# Changing a nanobody against the proteasome lid subunit RPN8/RPN11

The target was the proteasome lid subunit RPN8/RPN11 from Actinomadura, possibly a single domain of it.

Target sequence: MLTIERAIVDKIIAHARADHPDEACGIVAGPEGSDRPARFIPMTNAERSPTYHSFDNDEWFRVANEMFDNDEEMIVHYHSHTSTEAYPSRTDLDYLRSSLADPRVHRVIVSTQAPDEVEFRSYLLVDGEPVEEEVQIVESYG

Starting nanobody, numbered sequentially along the chain: EVQLVESGGGLVQAGGSLRLSCVASGIPFRFIEAAWYRQPPGNERDWVATISFRWTDYADSVKGRFTVSRDNAKNTLYLQMNSLEPEDTATYYCWDGFRKIWGQGTLVTVSS

Folding the sequences together gives this model.
């Protein structure tokens, strides 16, 4: 289950809408071991293919170093689909099945194909396969 | 230009241990997302271990025997290999996920 603040969900959706018809991507970082998305980090999509590193490499290197120095980790990876549903594409599946995908990262996909009904779905790796999980939107973590 | 150089390979008897090192040249450089692979003679390159931030994972064949780690003060990635078996004989490569580059490899030969 992904537990996430509404404010962060709204920022993810806003980024996806703003970039439409281009695919958006980014990270929500949080304290190491917390499983709590805390810091929204929109990223530049350097590739159409949603790999772990569809980010601009120099930007990702800078962000990753900042996260490492602040004892943060990636809690959520998000990207958008602009013409398909919020479900992992073949390219998404190829990456997620690789030995490089951290199974603790929540994989959020947002679909902007229906602009009045934006889909927001989350997936976790279970035994190397992406499985849709429940999303619990909260006003604060307490 | 960033280059990765592996070392620490060699000939070792079954049951023995080796520690491989991968040193990165180039500034700034830090191992945050990195991996070890190996290529047994006449075979394709197989994944061995991953380190991503503080998460680590291992191929089933090496789990409990191998440990990946890093020392970013030295720009070095490590693979500690214990209880070596003849099937571990391979050229070992480090891989950096940011630059998507490979080292040149270091040969490990495990004799029975």
């Amino acid at each position: 289950m992904l537990t996430i603040e509404r404010a962060i969900v709204d920022k993810i959706i806003a980024h996806a809408r703003a970039d439409h018809p281009d695919e958006a991507c980014g990270i929500v970082a949080g304290p190491e071991g917390s499983d709590r998305p805390a810091r929204f980090i929109p990223m530049t999509n350097a590739e159409r293919s949603p790999t772990y590193h569809s980010f601009d490499n120099d930007e990702w290197f800078r962000v990753a170093n900042e996260m490492f120095d602040n004892d943060e980790e990636m809690i959520v990876h998000y990207h958008s689909h602009t013409s398909t549903e919020a479900y992992p594409s073949r390219t998404d599946l190829d990456y997620l099945r690789s030995s490089l995908a951290d199974p603790r990262v929540h994989r959020v996909i947002v679909s902007t194909q229906a602009p009045d009904e934006v889909e927001f779905r989350s997936y976790l790796l279970v035994d190397g396969e992406p499985v849709e999980e429940e999303v619990q939107i909260v006003e604060s973590y307490g | 230009e960033v280059q990765l150089v592996e070392s620490g390979g060699g000939l070792v008897q079954a049951g023995g241990s080796l520690r491989l090192s991968c040193v990165a040249s180039g500034i700034p450089f830090r191992f945050i997302e990195a991996a070890w692979y190996r290529q047994p003679p006449g075979n394709e390159r197989d994944w061995v271990a991953t380190i991503s931030f503080r998460w680590t994972d291992y191929a089933d064949s090496v789990k409990g025997r191998f440990t990946v780690s890093r020392d970013n003060a030295k720009n070095t990635l490590y693979l500690q290999m214990n209880s070596l078996e003849p099937e571990d004989t391979a050229t070992y490569y480090c891989w950096d996920g940011f630059r998507k580059i490979w080292g040149q490899g270091t040969l490990v030969t495990v004799s029975s």

Every structure and outcome here is a computed prediction of the interface, and none was checked by experiment.

## Round 1: P28→F and F53→L

Changing P28→F in CDR1 and F53→L in CDR2 gave a design that ranked worse than the start. Binder position 28 made no lasting contact as either residue. The ring of F53 had lain against W60, A64, M67 and F68 on a target helix, whereas leucine reached only W60 and F68. Binder E33 also lost its hold on W60. The smaller side chain probably left this hydrophobic patch underfilled, although the two changes were not separated. The start remained the running best.

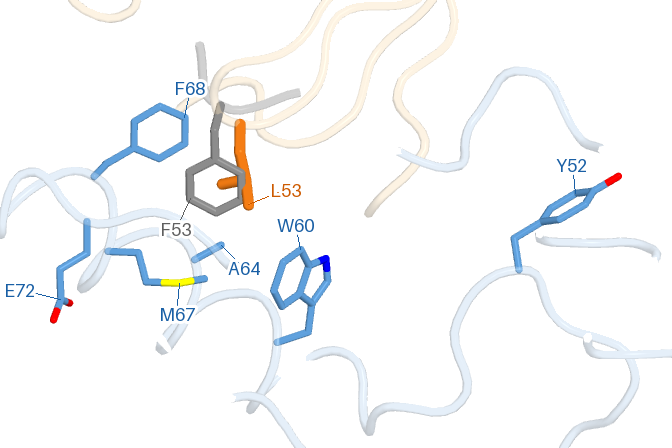
F53→L near target W60, A64, M67 and F68, with the old side chain in gray, the new one in orange and target residues in blue. These views use one predicted model apiece and draw its polar contacts as dashes; a bond that most other predictions lack is treated as absent in the text.

## Round 2: F53→Y and F98→W

F53→Y in CDR2, together with F98→W in CDR3, was predicted to be severely damaging. Both phenylalanines had rested on the target helix, with F98 covering W60, F61 and A64. The variant could not be placed reliably on the target, so its contacts could not be read. An added hydroxyl or a larger ring may have been hard to accommodate there. Neither change was kept.

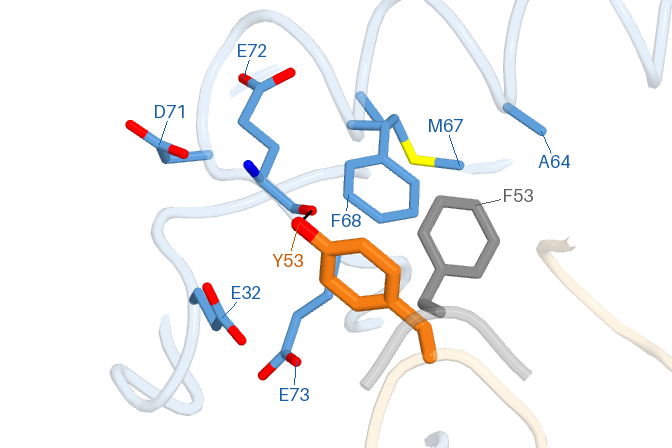
F53→Y with target A64, M67, F68 and E72.

## Round 3: R99→L

With R99→L in CDR3, the design ranked better. The arginine had only grazed target F61, and the leucine had no persistent contact of its own. Elsewhere, binder F29 gained contact with F61 and binder N72 with target F68. Removing a long, charged side chain beside an aromatic surface may have let the loops settle, but the contacts at position 99 did not explain the gain. L99 was carried forward in the new running best.

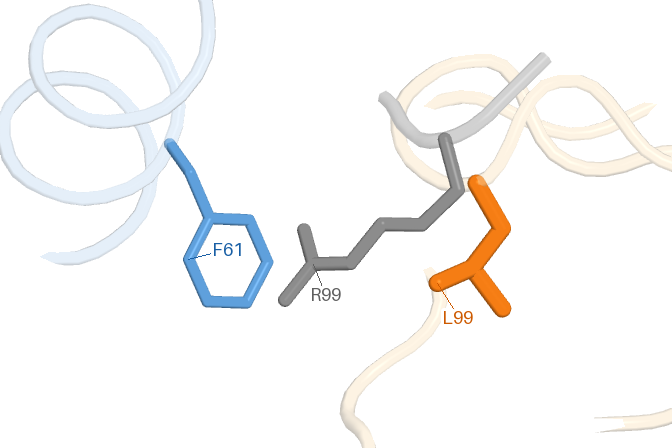
R99→L beside target F61.

## Round 4: I32→M and F98→Q

The pair I32→M in CDR1 and F98→Q in CDR3 ranked about level with the running best. Methionine kept the isoleucine's contacts with target A64 and F68 but lost N65. Glutamine stayed against target W60, gave up F61 and A64, and hydrogen-bonded to N57 and the backbone of target F55. Meanwhile, binder I27 reached F61 and binder R30 lost its hydrogen bond to N65. The gains and losses may have roughly cancelled, and the pair was not adopted.

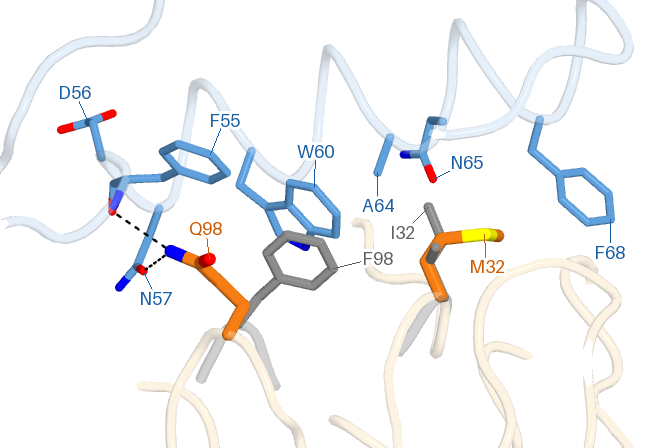
F98→Q and I32→M, with the old binder laid onto the new pose, near target F55, N57, W60, A64 and F68.

## Round 5: F53→M

On its own, F53→M in CDR2 was predicted to bind far worse. Methionine still touched target M67 and F68, but it left W60 and A64 for E73. Binder I32 lost contact with N65, and the backbone of binder F98 lost a hydrogen bond to N57. New contacts elsewhere did not compensate. Hydrophobicity alone thus seemed insufficient here, and a flat, rigid ring probably fitted the helix better than a flexible chain. F53 stayed.

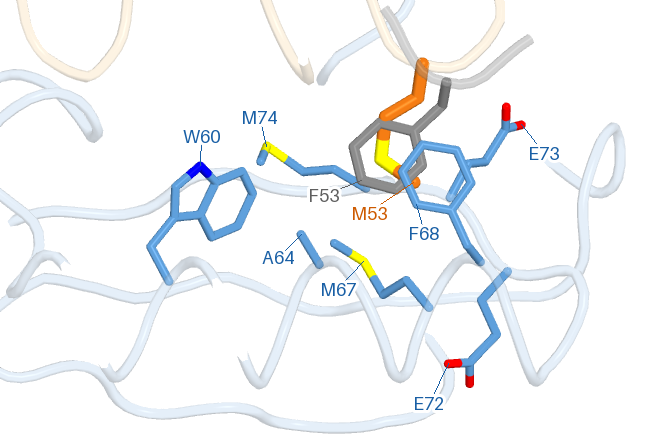
F53→M among target W60, A64, M67, F68 and E73.

## Round 6: F98→L and K100→N

Two CDR3 changes, F98→L and K100→N, were predicted to be tolerated, leaving the ranking about the same. Leucine covered target W60, F61 and A64 as phenylalanine had, though the backbone hydrogen bond to N57 disappeared. Asparagine touched target P50, just as lysine had. This suggested that position 98 could cover its patch without an aromatic ring. The running best was unchanged.

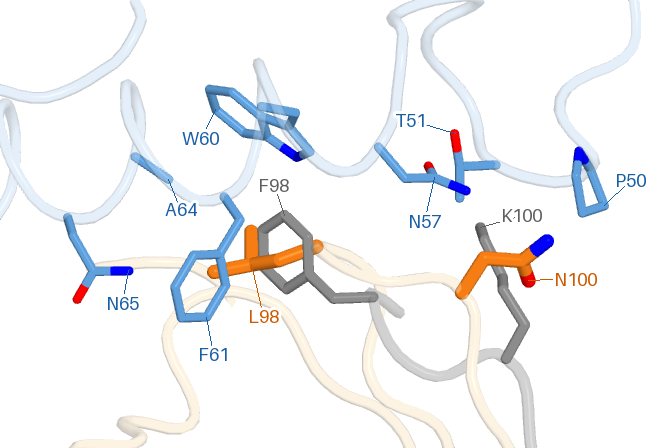
F98→L and K100→N with target P50, N57, W60, F61 and A64.

## Round 7: E33→F and F98→L

Combining E33→F in CDR1 with F98→L in CDR3 was predicted to be advantageous. In the running best, E33 had leaned on target W60 without the hydrogen bonds it made in the starting design. Phenylalanine instead met L100, in a target loop. L98 again covered W60, F61 and A64, while binder L99 gained contact with F61 and binder K100 hydrogen-bonded to N57.

Replacing a poorly paired charge with a ring between hydrophobic residues was a plausible source of the gain, though neither change was tested alone. Both entered the running best.

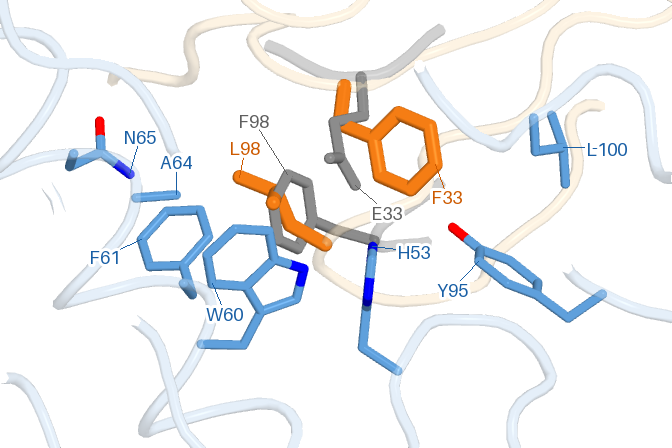
F98→L and E33→F near target W60, F61, A64 and L100.

## Round 8: F33→N

The design ranked worse with F33→N in CDR1. Asparagine lost the contact with target L100 and only brushed W60. Like glutamate, it was neither charged nor shaped in a way that complemented leucine, and as a single change it supported the idea that this position benefited from a large nonpolar side chain. F33 was retained.

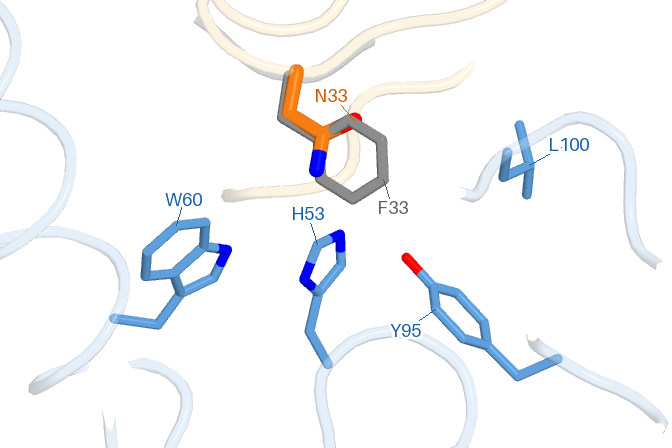
F33→N with target W60 and L100.

## Round 9: G97→L

G97→L in CDR3 was predicted to bind much worse. Glycine had made only glancing contact with target W60. The leucine reached target L100, but binder F33, W55 and W95 all lost that residue, and F33 shifted to W60. The new side chain appeared to crowd out existing partners, and it may also have strained a backbone shape that glycine allowed. The change was discarded.

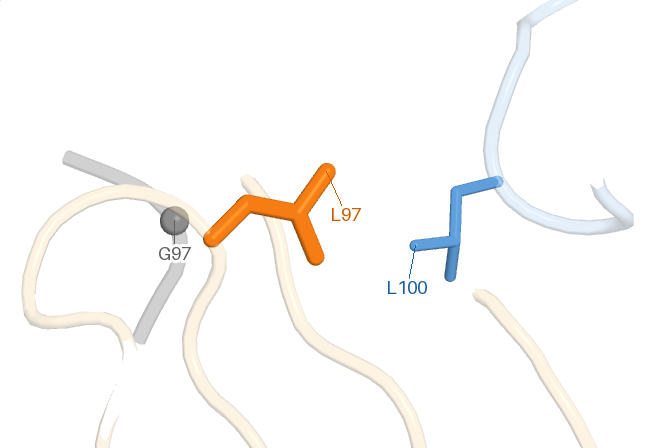
G97→L beside target L100.

## Round 10: R30→I and L98→V

A design carrying R30→I in CDR1 and L98→V in CDR3 ranked worse. Arginine had hydrogen-bonded to the side chain and backbone of target N65, lain against F68 and formed a salt bridge with D69. Isoleucine kept only F68. Valine touched the same target residues as leucine, namely W60, F61 and A64. The lost polar contacts were the more visible explanation, but the shorter valine could have contributed. The running best stood.

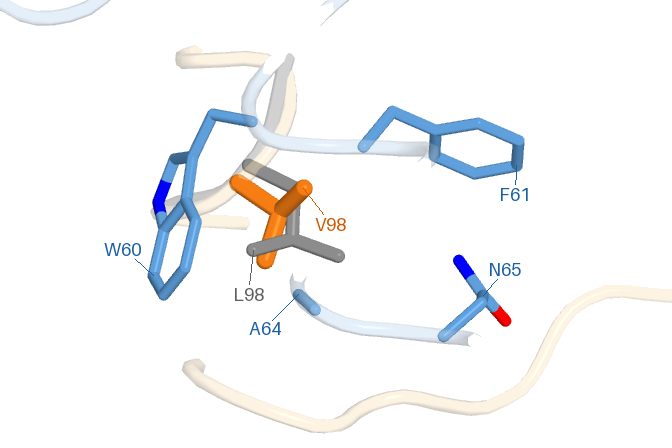
L98→V against target W60, F61 and A64.

## Round 11: W95→R and G97→L

Together, W95→R and G97→L in CDR3 were predicted to be damaging. Tryptophan had rested against target L100, whereas arginine found no stable partner. L97 again reached L100, and binder K100 lost its hydrogen bond to N57. The drop was smaller than with G97→L alone, so this round could not show that W95→R was itself harmful. Neither change was carried forward.

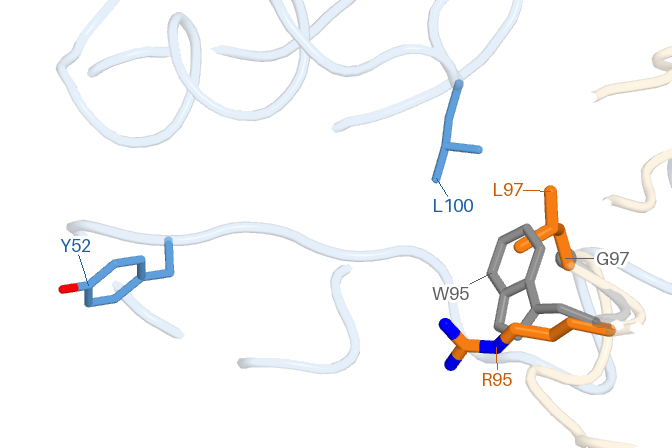
W95→R and G97→L near target Y52 and L100.

## Round 12: R30→F and F53→T

R30→F in CDR1, paired with F53→T in CDR2, ranked far below the running best. No dependable binding arrangement emerged for the variant. Phenylalanine could not have reproduced the arginine's polar bonds to target N65 and D69, and threonine was probably too small to span W60, A64, M67 and F68. Either loss might have unsettled the interface, and both changes were dropped.

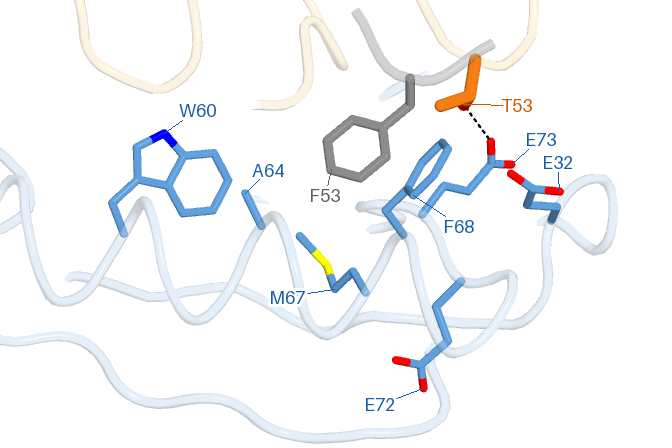
F53→T with target W60, A64, M67 and F68.

## Round 13: I32→L and T56→I

With I32→L in CDR1 and T56→I in CDR2, the nanobody was predicted to bind better. Leucine touched target A64, N65 and F68, just as isoleucine had. Binder position 56 had no consistent target contact before or after, and framework R70 lost its contact with F68. The contacts did not account for the gain. Leucine's different branching might have fitted the helix more closely, or I56 might have steadied CDR2. Both changes joined the running best.

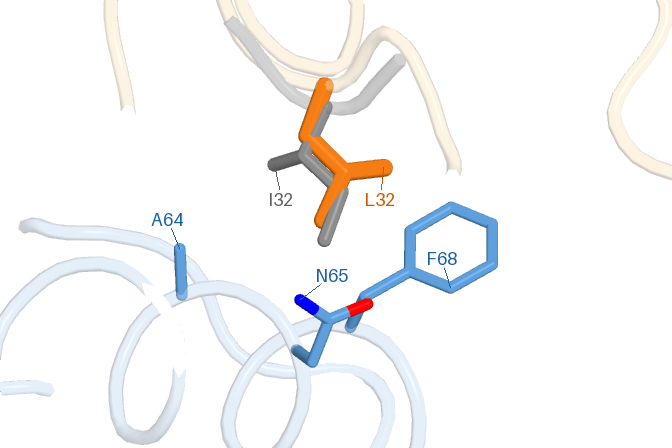
I32→L against target A64, N65 and F68.

## Round 14: L32→I and T50→I

The reversal L32→I in CDR1, made alongside T50→I in CDR2, ranked worse. Position 32 again kept the same target partners. At binder position 50, isoleucine still touched target L100 but had no hydroxyl to continue the threonine's hydrogen bond to the backbone of S99. Binder F33 also lost L100. Either the missing bond or the return to I32 could have been responsible, so neither could be singled out. L32 and T50 stayed.

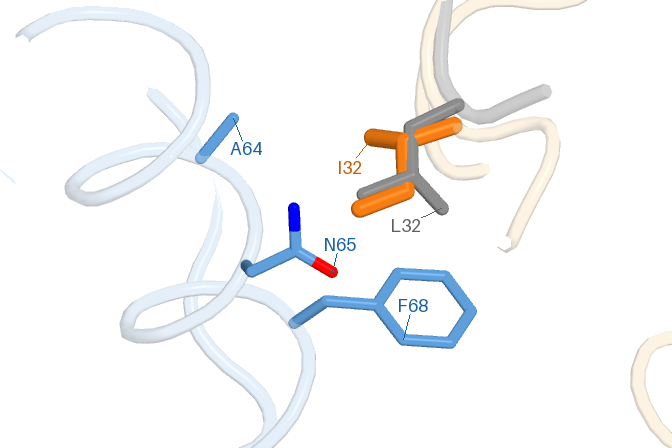
L32→I beside target A64, N65 and F68.

## Round 15: W55→G

The single CDR2 change W55→G was predicted to be highly damaging. The tryptophan had stretched along target L100, A101, D102 and P103, and without it the nanobody had no reliable modelled position. Its broad ring system probably anchored the binder to this loop, though glycine could also have made CDR2 too flexible. W55 was kept.

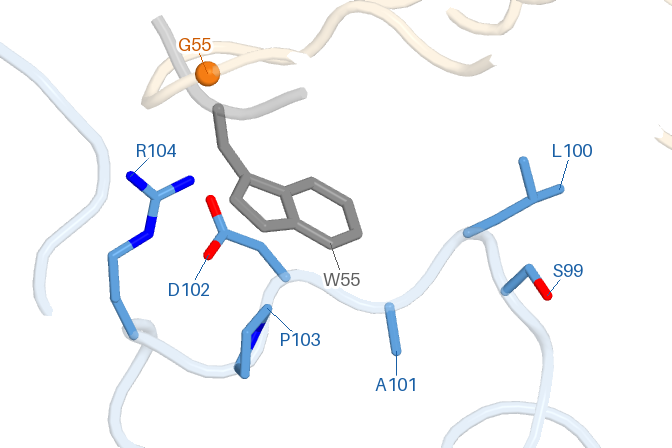
W55→G along target L100, A101, D102 and P103.

## Round 16: R30→L and F53→L

Placing R30→L in CDR1 and F53→L in CDR2 gave a design that ranked far worse. L30 kept none of the arginine's contacts with target N65, F68 and D69. L53 retained F68 but lost A64 and M67. Binder F33 and W55 also slipped off target L100, and binder F29 left F61. A weaker grip on the helix may therefore have disturbed the contacts with the loop too. The running best was unchanged.

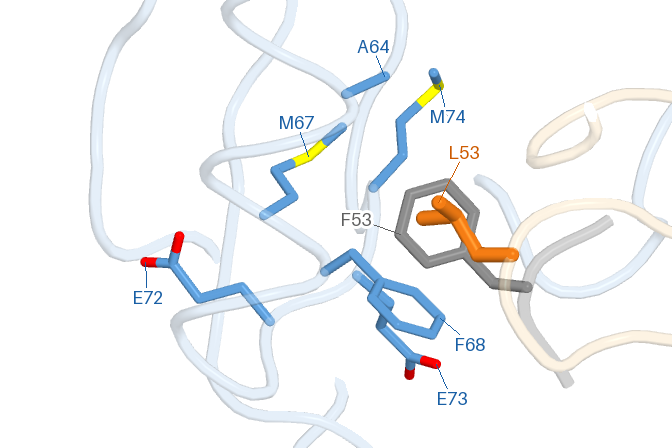
F53→L near target A64, M67 and F68.

## Round 17: R30→Y and L32→F

Two CDR1 changes, R30→Y and L32→F, were predicted to bind much worse. Tyrosine touched target N65 but lost the hydrogen bond to it, the contact with F68 and the salt bridge to D69. F32 met A64, N65 and F68 as leucine had, while the backbone of binder L99 lost a hydrogen bond to N57. Losing the arginine was a likely cost, and the bulkier F32 may have added to it. Neither change was kept.

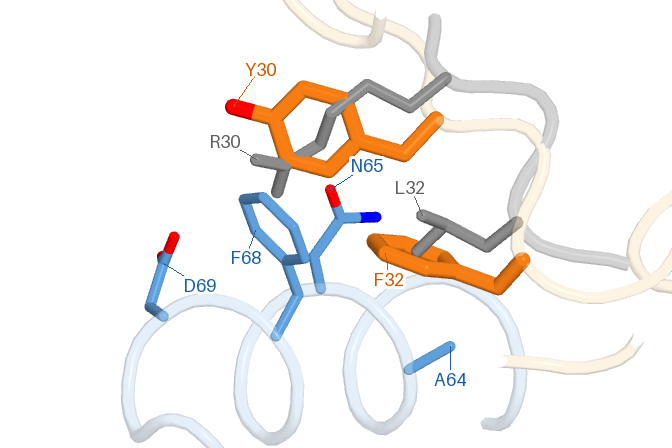
L32→F and R30→Y with target A64, N65, F68 and D69.

## The final design

The overall best came from round 13 and carried I32→L, E33→F, T56→I, F98→L and R99→L. It ranked far better than the start, and its interface was predicted with confidence.

Final sequence: EVQLVESGGGLVQAGGSLRLSCVASGIPFRFLFAAWYRQPPGNERDWVATISFRWIDYADSVKGRFTVSRDNAKNTLYLQMNSLEPEDTATYYCWDGLLKIWGQGTLVTVSS

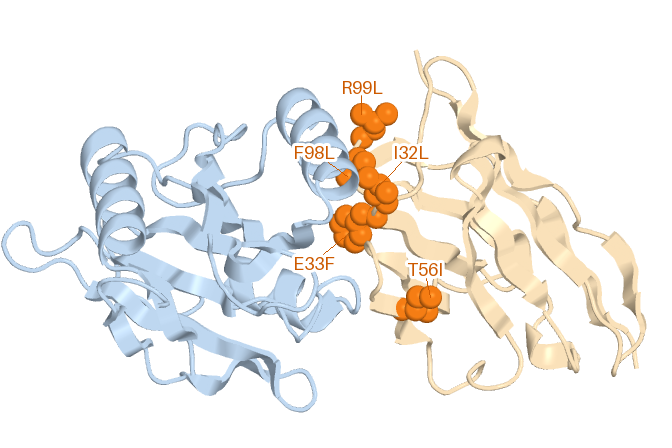
The whole final complex, with the target in pale blue, the binder in pale orange and the side chains that differ from the start as orange spheres.

## What this target wants from a binder

The predictions favored hydrophobic cover of the target helix bearing W60, F61, A64, M67 and F68. Binder position 53 did best as phenylalanine, and every design that replaced it ranked worse. Leucines at binder positions 32, 98 and 99 completed this cover with I27 and F29, although position 98 appeared to accept some variety.

On the target loop from S99 to P103, the predictions favored large nonpolar rings. Single changes supported binder W55 and F33, which surrounded target L100 together with W95. Glycine at binder position 97 seemed to leave them room.

The favored polar contacts were binder R30 with target N65 and D69, binder T50 with the backbone of S99, and binder K100 with N57. The evidence for these was less direct, because they were changed only in pairs, and the pair that replaced K100 was tolerated.

The predictions argued against replacing F53, removing the ring at 55, adding bulk at 97, putting a small polar residue at 33, or trading R30 for a hydrophobic residue.